The target was a phage gp6-like head-tail connector protein, from a family that helps join a phage's head to its tail. The binding site was a mostly helical surface, with aromatic and small nonpolar side chains bordered by acidic ones.

Target sequence: MSLKRQKRQIPKNRKPGVKVEISAEQMAQIKAHLRVDSDAEDTLIGAYASAAVDYVEHFCDGALVEVLTPPAEEKEPPREVLFTSGIWAAMLLLIGHWYANREAASQNLAETPLGVEALLLQHRRWH

Starting design, a 63-residue minibinder: SLDDLDPAERELLDTIQNGIALIRYKLTDPDDIEGTTIPVRSMLRYLREHARERKERERRERQ

Predicted complex (target, then binder):
């Protein structure tokens, strides 16, 4: 599996410390991941994308940003997590899981896919 | 309030309510509560913002 494919979808050239917002290109990639070819579920899928950002921020204990706040401007920078292709892959797994199990009867909805944790652990703050 | 939702927003609300029900039946691990609860709260915030923005857009179009 090539990590290079996942990096092509991460937005660039944003101000330091600005939280990630899902772009139109990223929304199209989510829909391709879900194999959805209409706009009928855009509101639901947008909500899952927003939830995936929040999940990553909670798991990694930091704000998900496109560009890290430079350390030279502040001795104690904010808790930030760089939005990498690995994080994007974890978000797609989360969104795919929630979308596939959107009915109330699924017991798998409360369980995190194993790949998500593996992709996010390298970004988690320790200590 | 969540009055006056369009069909897509109602579908999102139904999905959020299903997620809340699953949380209540699966809340046996404190570490999972934080992760699961945060996604539901984010989806509720998203729904409210989406409905507010849609209603504002519709109001402007009527003028």
């Amino acid at each position: 599996m090539s990590l290079k494919r996942q990096k092509r979808q991460i937005p660039k050239n944003r101000k330091p410390g600005v939280k990630v917002e899902i772009s139109a290109e990223q929304m199209a990639q989510i829909k391709a991941h879900l194999r959805v070819d209409s706009d009928a579920e855009d509101t639901l899928i947008g909500a899952y994308a927003s939830a995936a950002v929040d999940y990553v921020e909670h798991f990694c204990d930091g704000a998900l940003v496109e560009v890290l706040t430079p350390p030279a401007e502040e001795k104690e920078p904010p808790r930030e997590v760089l939005f990498t292709s690995g994080i994007w892959a974890a978000m797609l797994l989360l969104i795919g899981h929630w979308y596939a199990n959107r009915e109330a009867a699924s017991q798998n909805l409360a369980e995190t896919p194993l790949g998500v944790e593996a992709l996010l652990l390298q970004h988690r703050r320790w200590h | 309030s969540l009055d006056d939702l369009d069909p897509a927003e109602r579908e999102l609300l139904d999905t959020i309510q299903n997620g809340i029900a699953l949380i209540r039946y699966k809340l046996t691990d404190p570490d999972d509560i934080e992760g699961t609860t945060i996604p539901v709260r984010s989806m509720l915030r998203y729904l409210r913002e989406h409905a507010r923005e849609r209603k504002e857009r519709e109001r402007r179009e009527r003028q």

All structures and outcomes here were computed, with predictions rather than experiments deciding how each candidate ranked. Each candidate carried one swap in the current lead, meaning the best binder up to that point.

## Candidate 1: p.Glu34Ser

Glu34, in the binder's second helix, had no steady contact with the target. Swapping it for serine left computed binding about level, and the starting design remained the current lead. The pose shifted, but serine found no partner either, suggesting that this side chain contributed little.

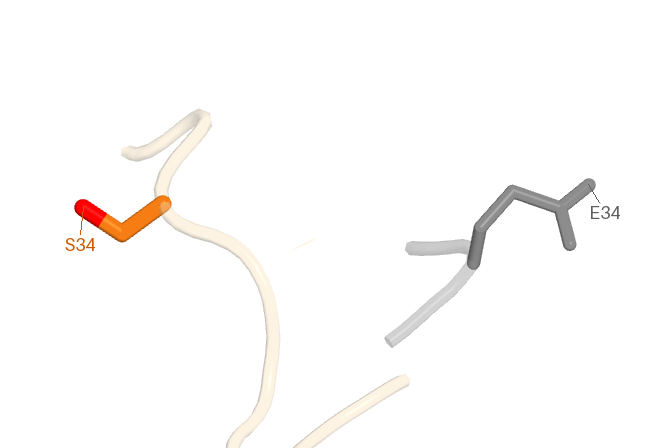
The p.Glu34Ser swap with the old binder overlaid on the new pose, the old side chain gray and the new one orange; target residues, blue in close-ups, were too distant to draw here. Dashes in these pictures mark polar contacts in a single prediction; only those that persist from model to model count as bonds in the text.

## Candidate 2: p.Asn18Phe

Asn18, in the binder's first helix, only grazed target residues Arg102, Glu103 and Ala104. The phenylalanine candidate ranked lower and was dropped. It could not be placed reliably on the target, so its contacts were unknown, but a purely nonpolar ring may have suited this polar edge poorly.

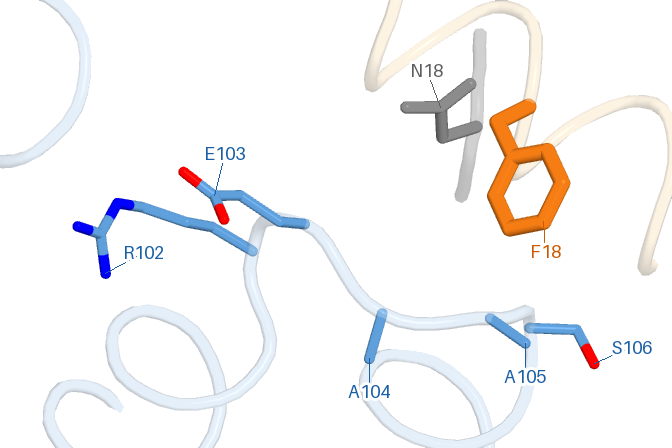
The p.Asn18Phe swap beside target residues Arg102 to Ser106.

## Candidate 3: p.Gly19Tyr

Gly19, next along the binder's first helix, made no consistent target contact. With tyrosine there, computed binding went up, and this candidate became the current lead.

The ring packed against target Tyr48, Arg102 and Leu109, and the tyrosine hydrogen-bonded to Tyr48 and the backbone of target Trp98. Binder Leu22 also gained contact with target Ser106. Tyrosine probably filled space that glycine had left empty, burying surface while finding partners for its hydroxyl.

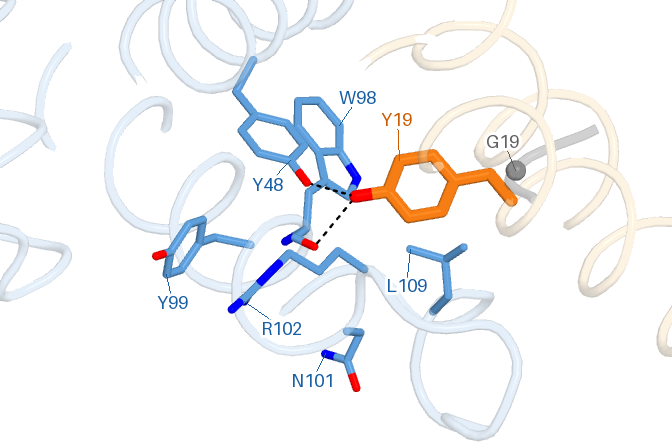
The p.Gly19Tyr swap among target Tyr48, Trp98, Arg102 and Leu109.

## Candidate 4: p.Asp32Glu

Asp32, in the binder's second helix, lacked a regular partner on the target. Glutamate was predicted to improve binding and was carried forward.

Both Glu32 and binder Leu27 now rested against target Ala110, while binder Leu12 and Tyr19 lost their packing with target Leu44 and Tyr48, respectively. The charge was unchanged, so the extra methylene's reach may have mattered, although this mixed exchange of contacts did not fully explain the gain.

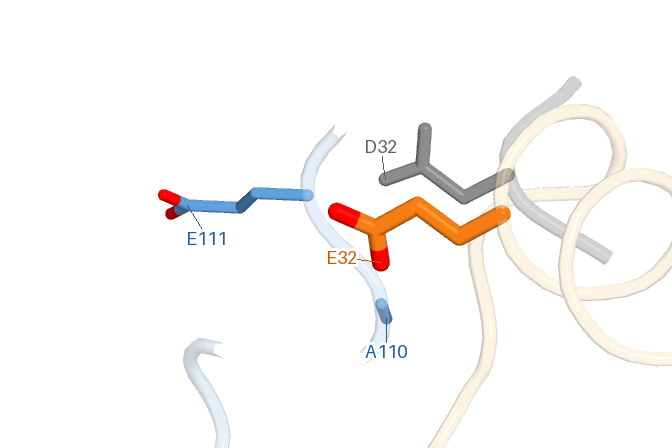
The p.Asp32Glu swap near target Ala110 and Glu111.

## Candidate 5: p.Leu27Ile

Leu27 lay in the loop between the binder's helices, touching target Ala110. Isoleucine sent computed binding down, so leucine stayed. The new side chain still touched Ala110, leaving no explanation in the contacts. Branching closer to the backbone may have fitted the loop less well.

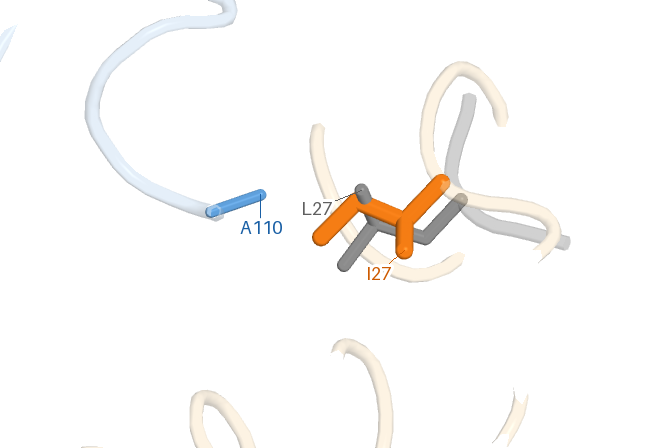
The p.Leu27Ile swap next to target Ala110.

## Candidate 6: p.Tyr46Arg

Tyr46, on the binder's second helix, lay across target Thr43, Gly46, Ala47 and Ser50. The arginine candidate ranked far lower and was set aside. No dependable pose emerged. Such small target residues leave a shallow surface that a flat ring can cover, and a flexible, charged chain was probably a poor substitute.

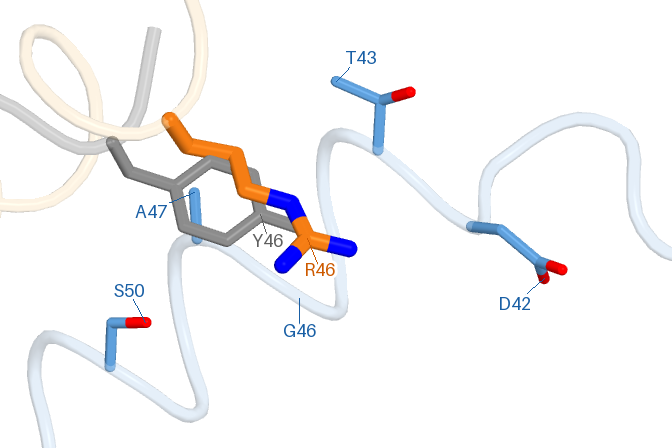
The p.Tyr46Arg swap facing target Thr43, Gly46, Ala47 and Ser50.

## Candidate 7: p.Ala8Gln

Ala8, early in the binder's first helix, just brushed target Thr43. Computed binding rose with glutamine, which joined the current lead.

Gln8 packed against target Ala40 and Thr43, hydrogen-bonding to the Thr43 side chain and to the target backbone at Asp39, Ala40, Asp42 and Thr43. Elsewhere, binder Leu22 met target Ala105. A longer, polar side chain seemed better able to engage this spot, where a target loop ran into a helix.

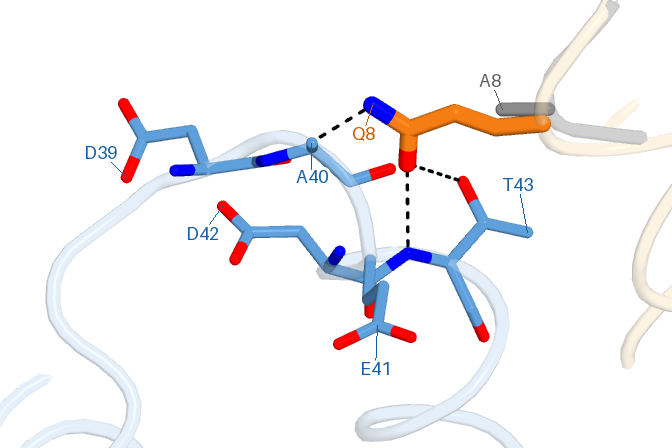
The p.Ala8Gln swap alongside target residues Asp39 to Thr43.

## Candidate 8: p.Ser42Tyr

Ser42, in the binder's second helix, sat against target Ala51 and Asp54 and hydrogen-bonded to the latter. Tyrosine was predicted to impair binding severely, and serine was retained. The complex could not be modelled with confidence. Most likely the ring was too bulky for the gap between the helices, and it may also have cost the hydrogen bond.

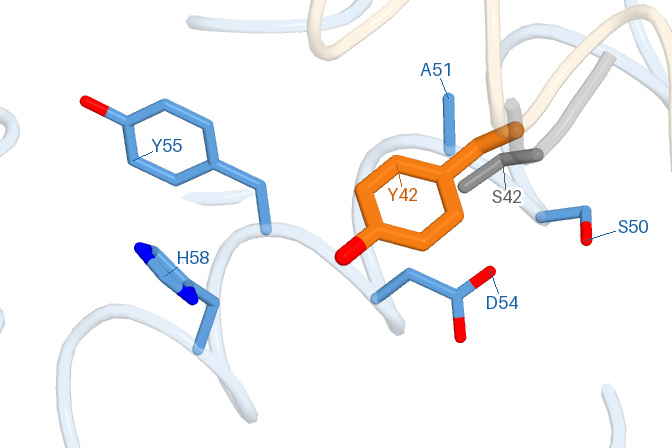
The p.Ser42Tyr swap opposite target Ala51, Asp54 and Tyr55.

## Candidate 9: p.Thr36Tyr

Thr36, in the binder's second helix, made only glancing contact with target Ala110. The tyrosine candidate ranked higher and took over as the current lead.

Tyr36 hydrogen-bonded to target His97 and packed against target Trp98, so its reach and polar tip plausibly supplied a new anchor. Binder Tyr19 re-engaged target Tyr48, and binder Asn18 bonded to the backbone of target Arg102. In exchange, binder Leu12, Tyr19 and Leu22 lost contact with target Thr43, Leu109 and Ser106, respectively.

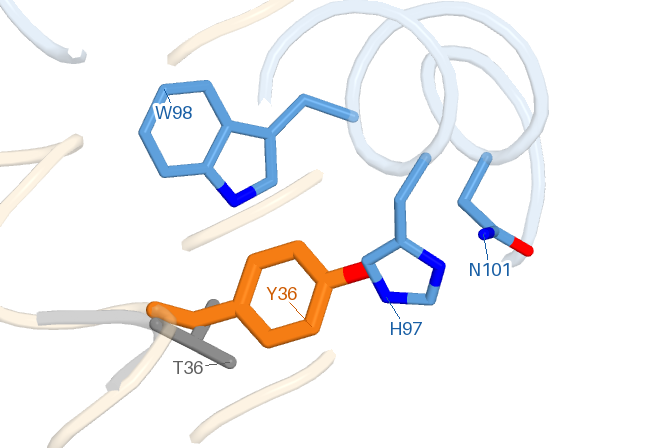
The p.Thr36Tyr swap near target His97, Trp98 and Asn101, with the old binder overlaid on the new pose.

## Candidate 10: p.Tyr25Val

Tyr25, late in the binder's first helix, had no persistent target contact at this stage. Valine made no clear difference to computed binding and was not adopted. It did not engage the target either, which probably explained the tolerance. New packing between binder Leu12 and target Leu44, and a hydrogen bond between binder His50 and target Thr43, brought no net benefit.

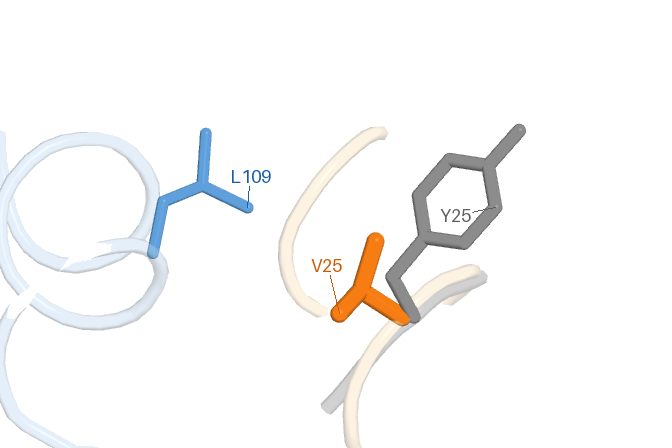
The p.Tyr25Val swap near target Leu109, with the old binder overlaid on the new pose.

## Candidate 11: p.Asn18Asp

Binder Asn18 now held a hydrogen bond to the backbone of target Arg102. With aspartate, computed binding fell, and the current lead stood. Asp18 merely skimmed target Ala105 and Ser106. Like phenylalanine earlier, it lacked a side-chain hydrogen-bond donor, a possible shared reason for their lower rankings.

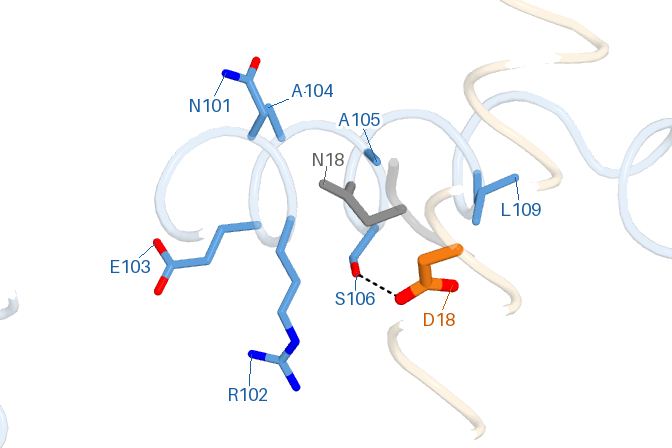
The p.Asn18Asp swap beside target Arg102, Ala105 and Ser106.

## Candidate 12: p.Ile20Leu

Ile20, in the binder's first helix, had no lasting hold on the target. The leucine candidate ranked about the same, so isoleucine remained. Leucine formed no steady contact either, and trading similar nonpolar side chains here apparently mattered little.

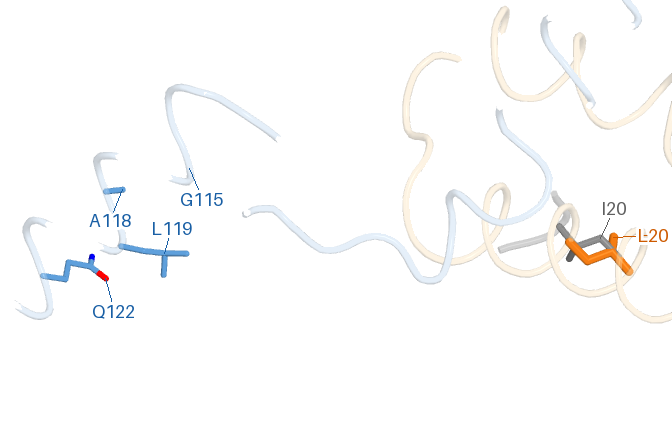
The p.Ile20Leu swap with target Gly115, Ala118, Leu119 and Gln122.

## Candidate 13: p.Pro39Leu

Pro39, within the binder's second helix, leaned on target Trp98. Leucine raised computed binding and was kept.

Leu39 preserved that contact and also reached target Tyr48. Binder Lys26 and Ile38 gained packing with target Asn108 and Asp54, respectively, and binder Ser42 bonded to the backbone of target Ala51, while binder Glu11 lost touch with target Leu44. Leucine probably filled the aromatic patch better, and restoring the backbone NH that proline lacks may have steadied the helix.

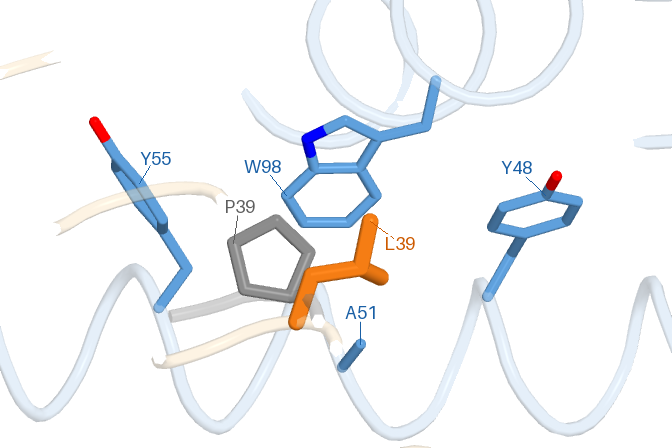
The p.Pro39Leu swap among target Tyr48, Ala51, Tyr55 and Trp98.

## Candidate 14: p.Gln8Asp

Binder Gln8 still had its hydrogen bonds and packing around target Asp39 to Thr43. Computed binding held steady with aspartate, and glutamine stayed in place. Asp8 kept only the packing against Thr43. This suggested that reaching Thr43 mattered more than glutamine's elaborate modelled hydrogen bonding.

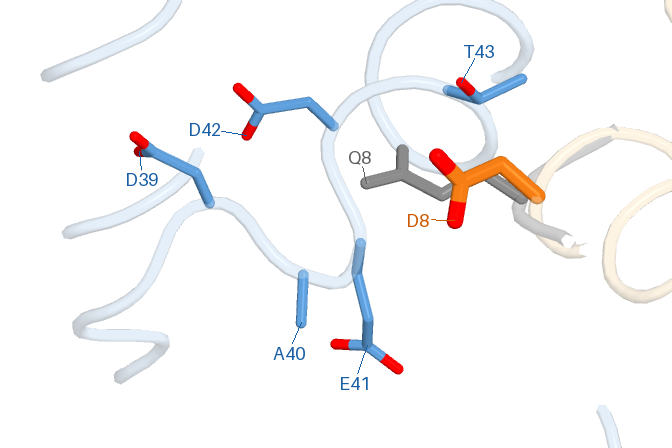
The p.Gln8Asp swap alongside target residues Asp39 to Thr43.

## Candidate 15: p.Asn18Tyr

In the current lead, binder Asn18 hydrogen-bonded to the backbone of target Ser106. Tyrosine ranked roughly level with it and was not carried forward.

Tyr18 bonded to the backbone of target Asn101 and packed against Asn101 and Arg102. Binder Thr15 and Glu32 gained contacts, while binder Tyr19, Leu22 and Lys26 lost some. Bulk alone therefore seemed an unlikely explanation for phenylalanine's result, though that swap was made in an earlier lead. Asparagine and tyrosine can both donate a side-chain hydrogen bond, which may have been what this position needed.

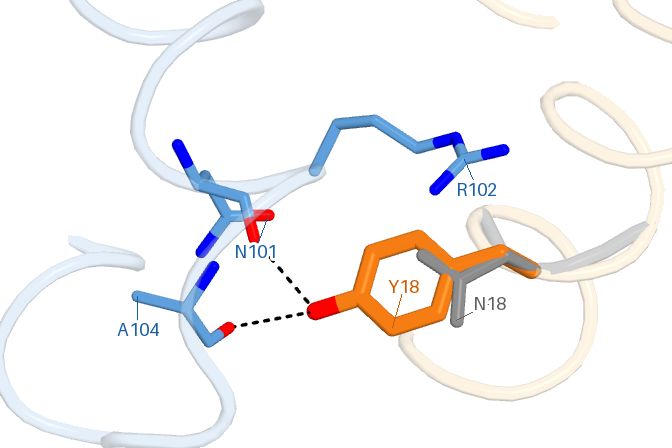
The p.Asn18Tyr swap near target Asn101, Arg102 and Ala104, with the old binder overlaid on the new pose.

## Candidate 16: p.Ser42Met

Binder Ser42 nestled against target Ala51 and Asp54, bonding to the backbone of the first and the side chain of the second. Methionine was predicted to impair binding and was discarded.

Met42 kept the packing but lost the hydrogen bonds, and binder Ile38 lost contact with target Asp54 and Tyr55. Together with tyrosine's larger drop, this pointed to a tight space suited to a small, polar residue.

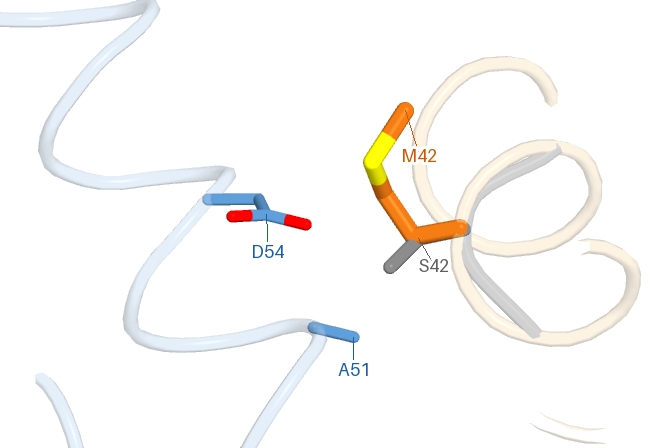
The p.Ser42Met swap opposite target Ala51 and Asp54, with the old binder overlaid on the new pose.

## Candidate 17: p.Tyr46Phe

Binder Tyr46 covered target Gly46, Ala47 and Ser50. Phenylalanine left computed binding essentially unchanged, and tyrosine was retained. Phe46 covered the same residues. Set beside the steep fall with arginine, this implied that the ring did the work and the hydroxyl was dispensable.

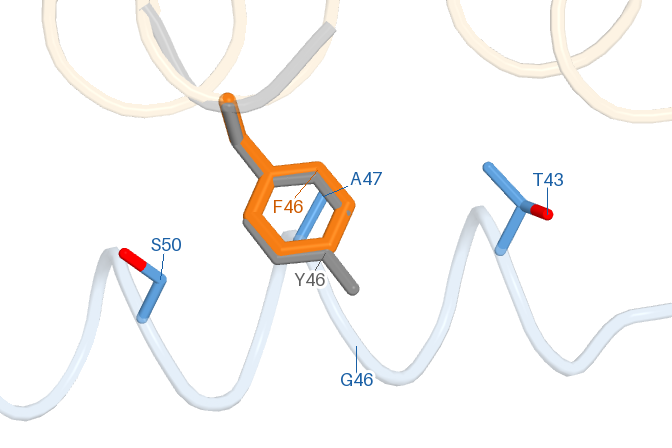
The p.Tyr46Phe swap facing target Thr43, Gly46, Ala47 and Ser50.

## The best design and what the predictions favored

The best design was candidate 13, which combined p.Gly19Tyr, p.Asp32Glu, p.Ala8Gln, p.Thr36Tyr and p.Pro39Leu. It ranked far higher than the start, and its interface was predicted with confidence.

Final sequence: SLDDLDPQERELLDTIQNYIALIRYKLTDPDEIEGYTILVRSMLRYLREHARERKERERRERQ

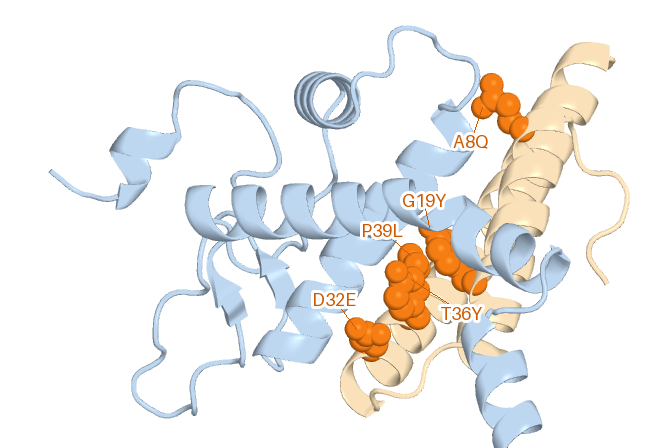
The whole final complex, with the target pale blue, the binder pale orange and side chains that differ from the start as orange spheres.

The predictions favored large side chains around the target's Tyr48 and Trp98: tyrosines able to both pack and hydrogen-bond at binder positions 19 and 36, and leucine at 39. Along the target helix from Gly46 to Asp54, they favored an aromatic ring at binder position 46 and a small, hydrogen-bonding serine at 42. Binder Met43 also packed there, and binder Arg45 formed a salt bridge with target Asp54, though neither was varied.

Toward the edges, the predictions preferred a polar residue at binder position 8 long enough to meet target Thr43, a hydrogen-bond donor at binder position 18, leucine at 27 and glutamate at 32. Binder positions 20, 25 and 34 tolerated the single swap tried at each. The choices to avoid, judging by computed binding, were bulk at 42, arginine in place of the ring at 46, phenylalanine or aspartate at 18, and isoleucine at 27.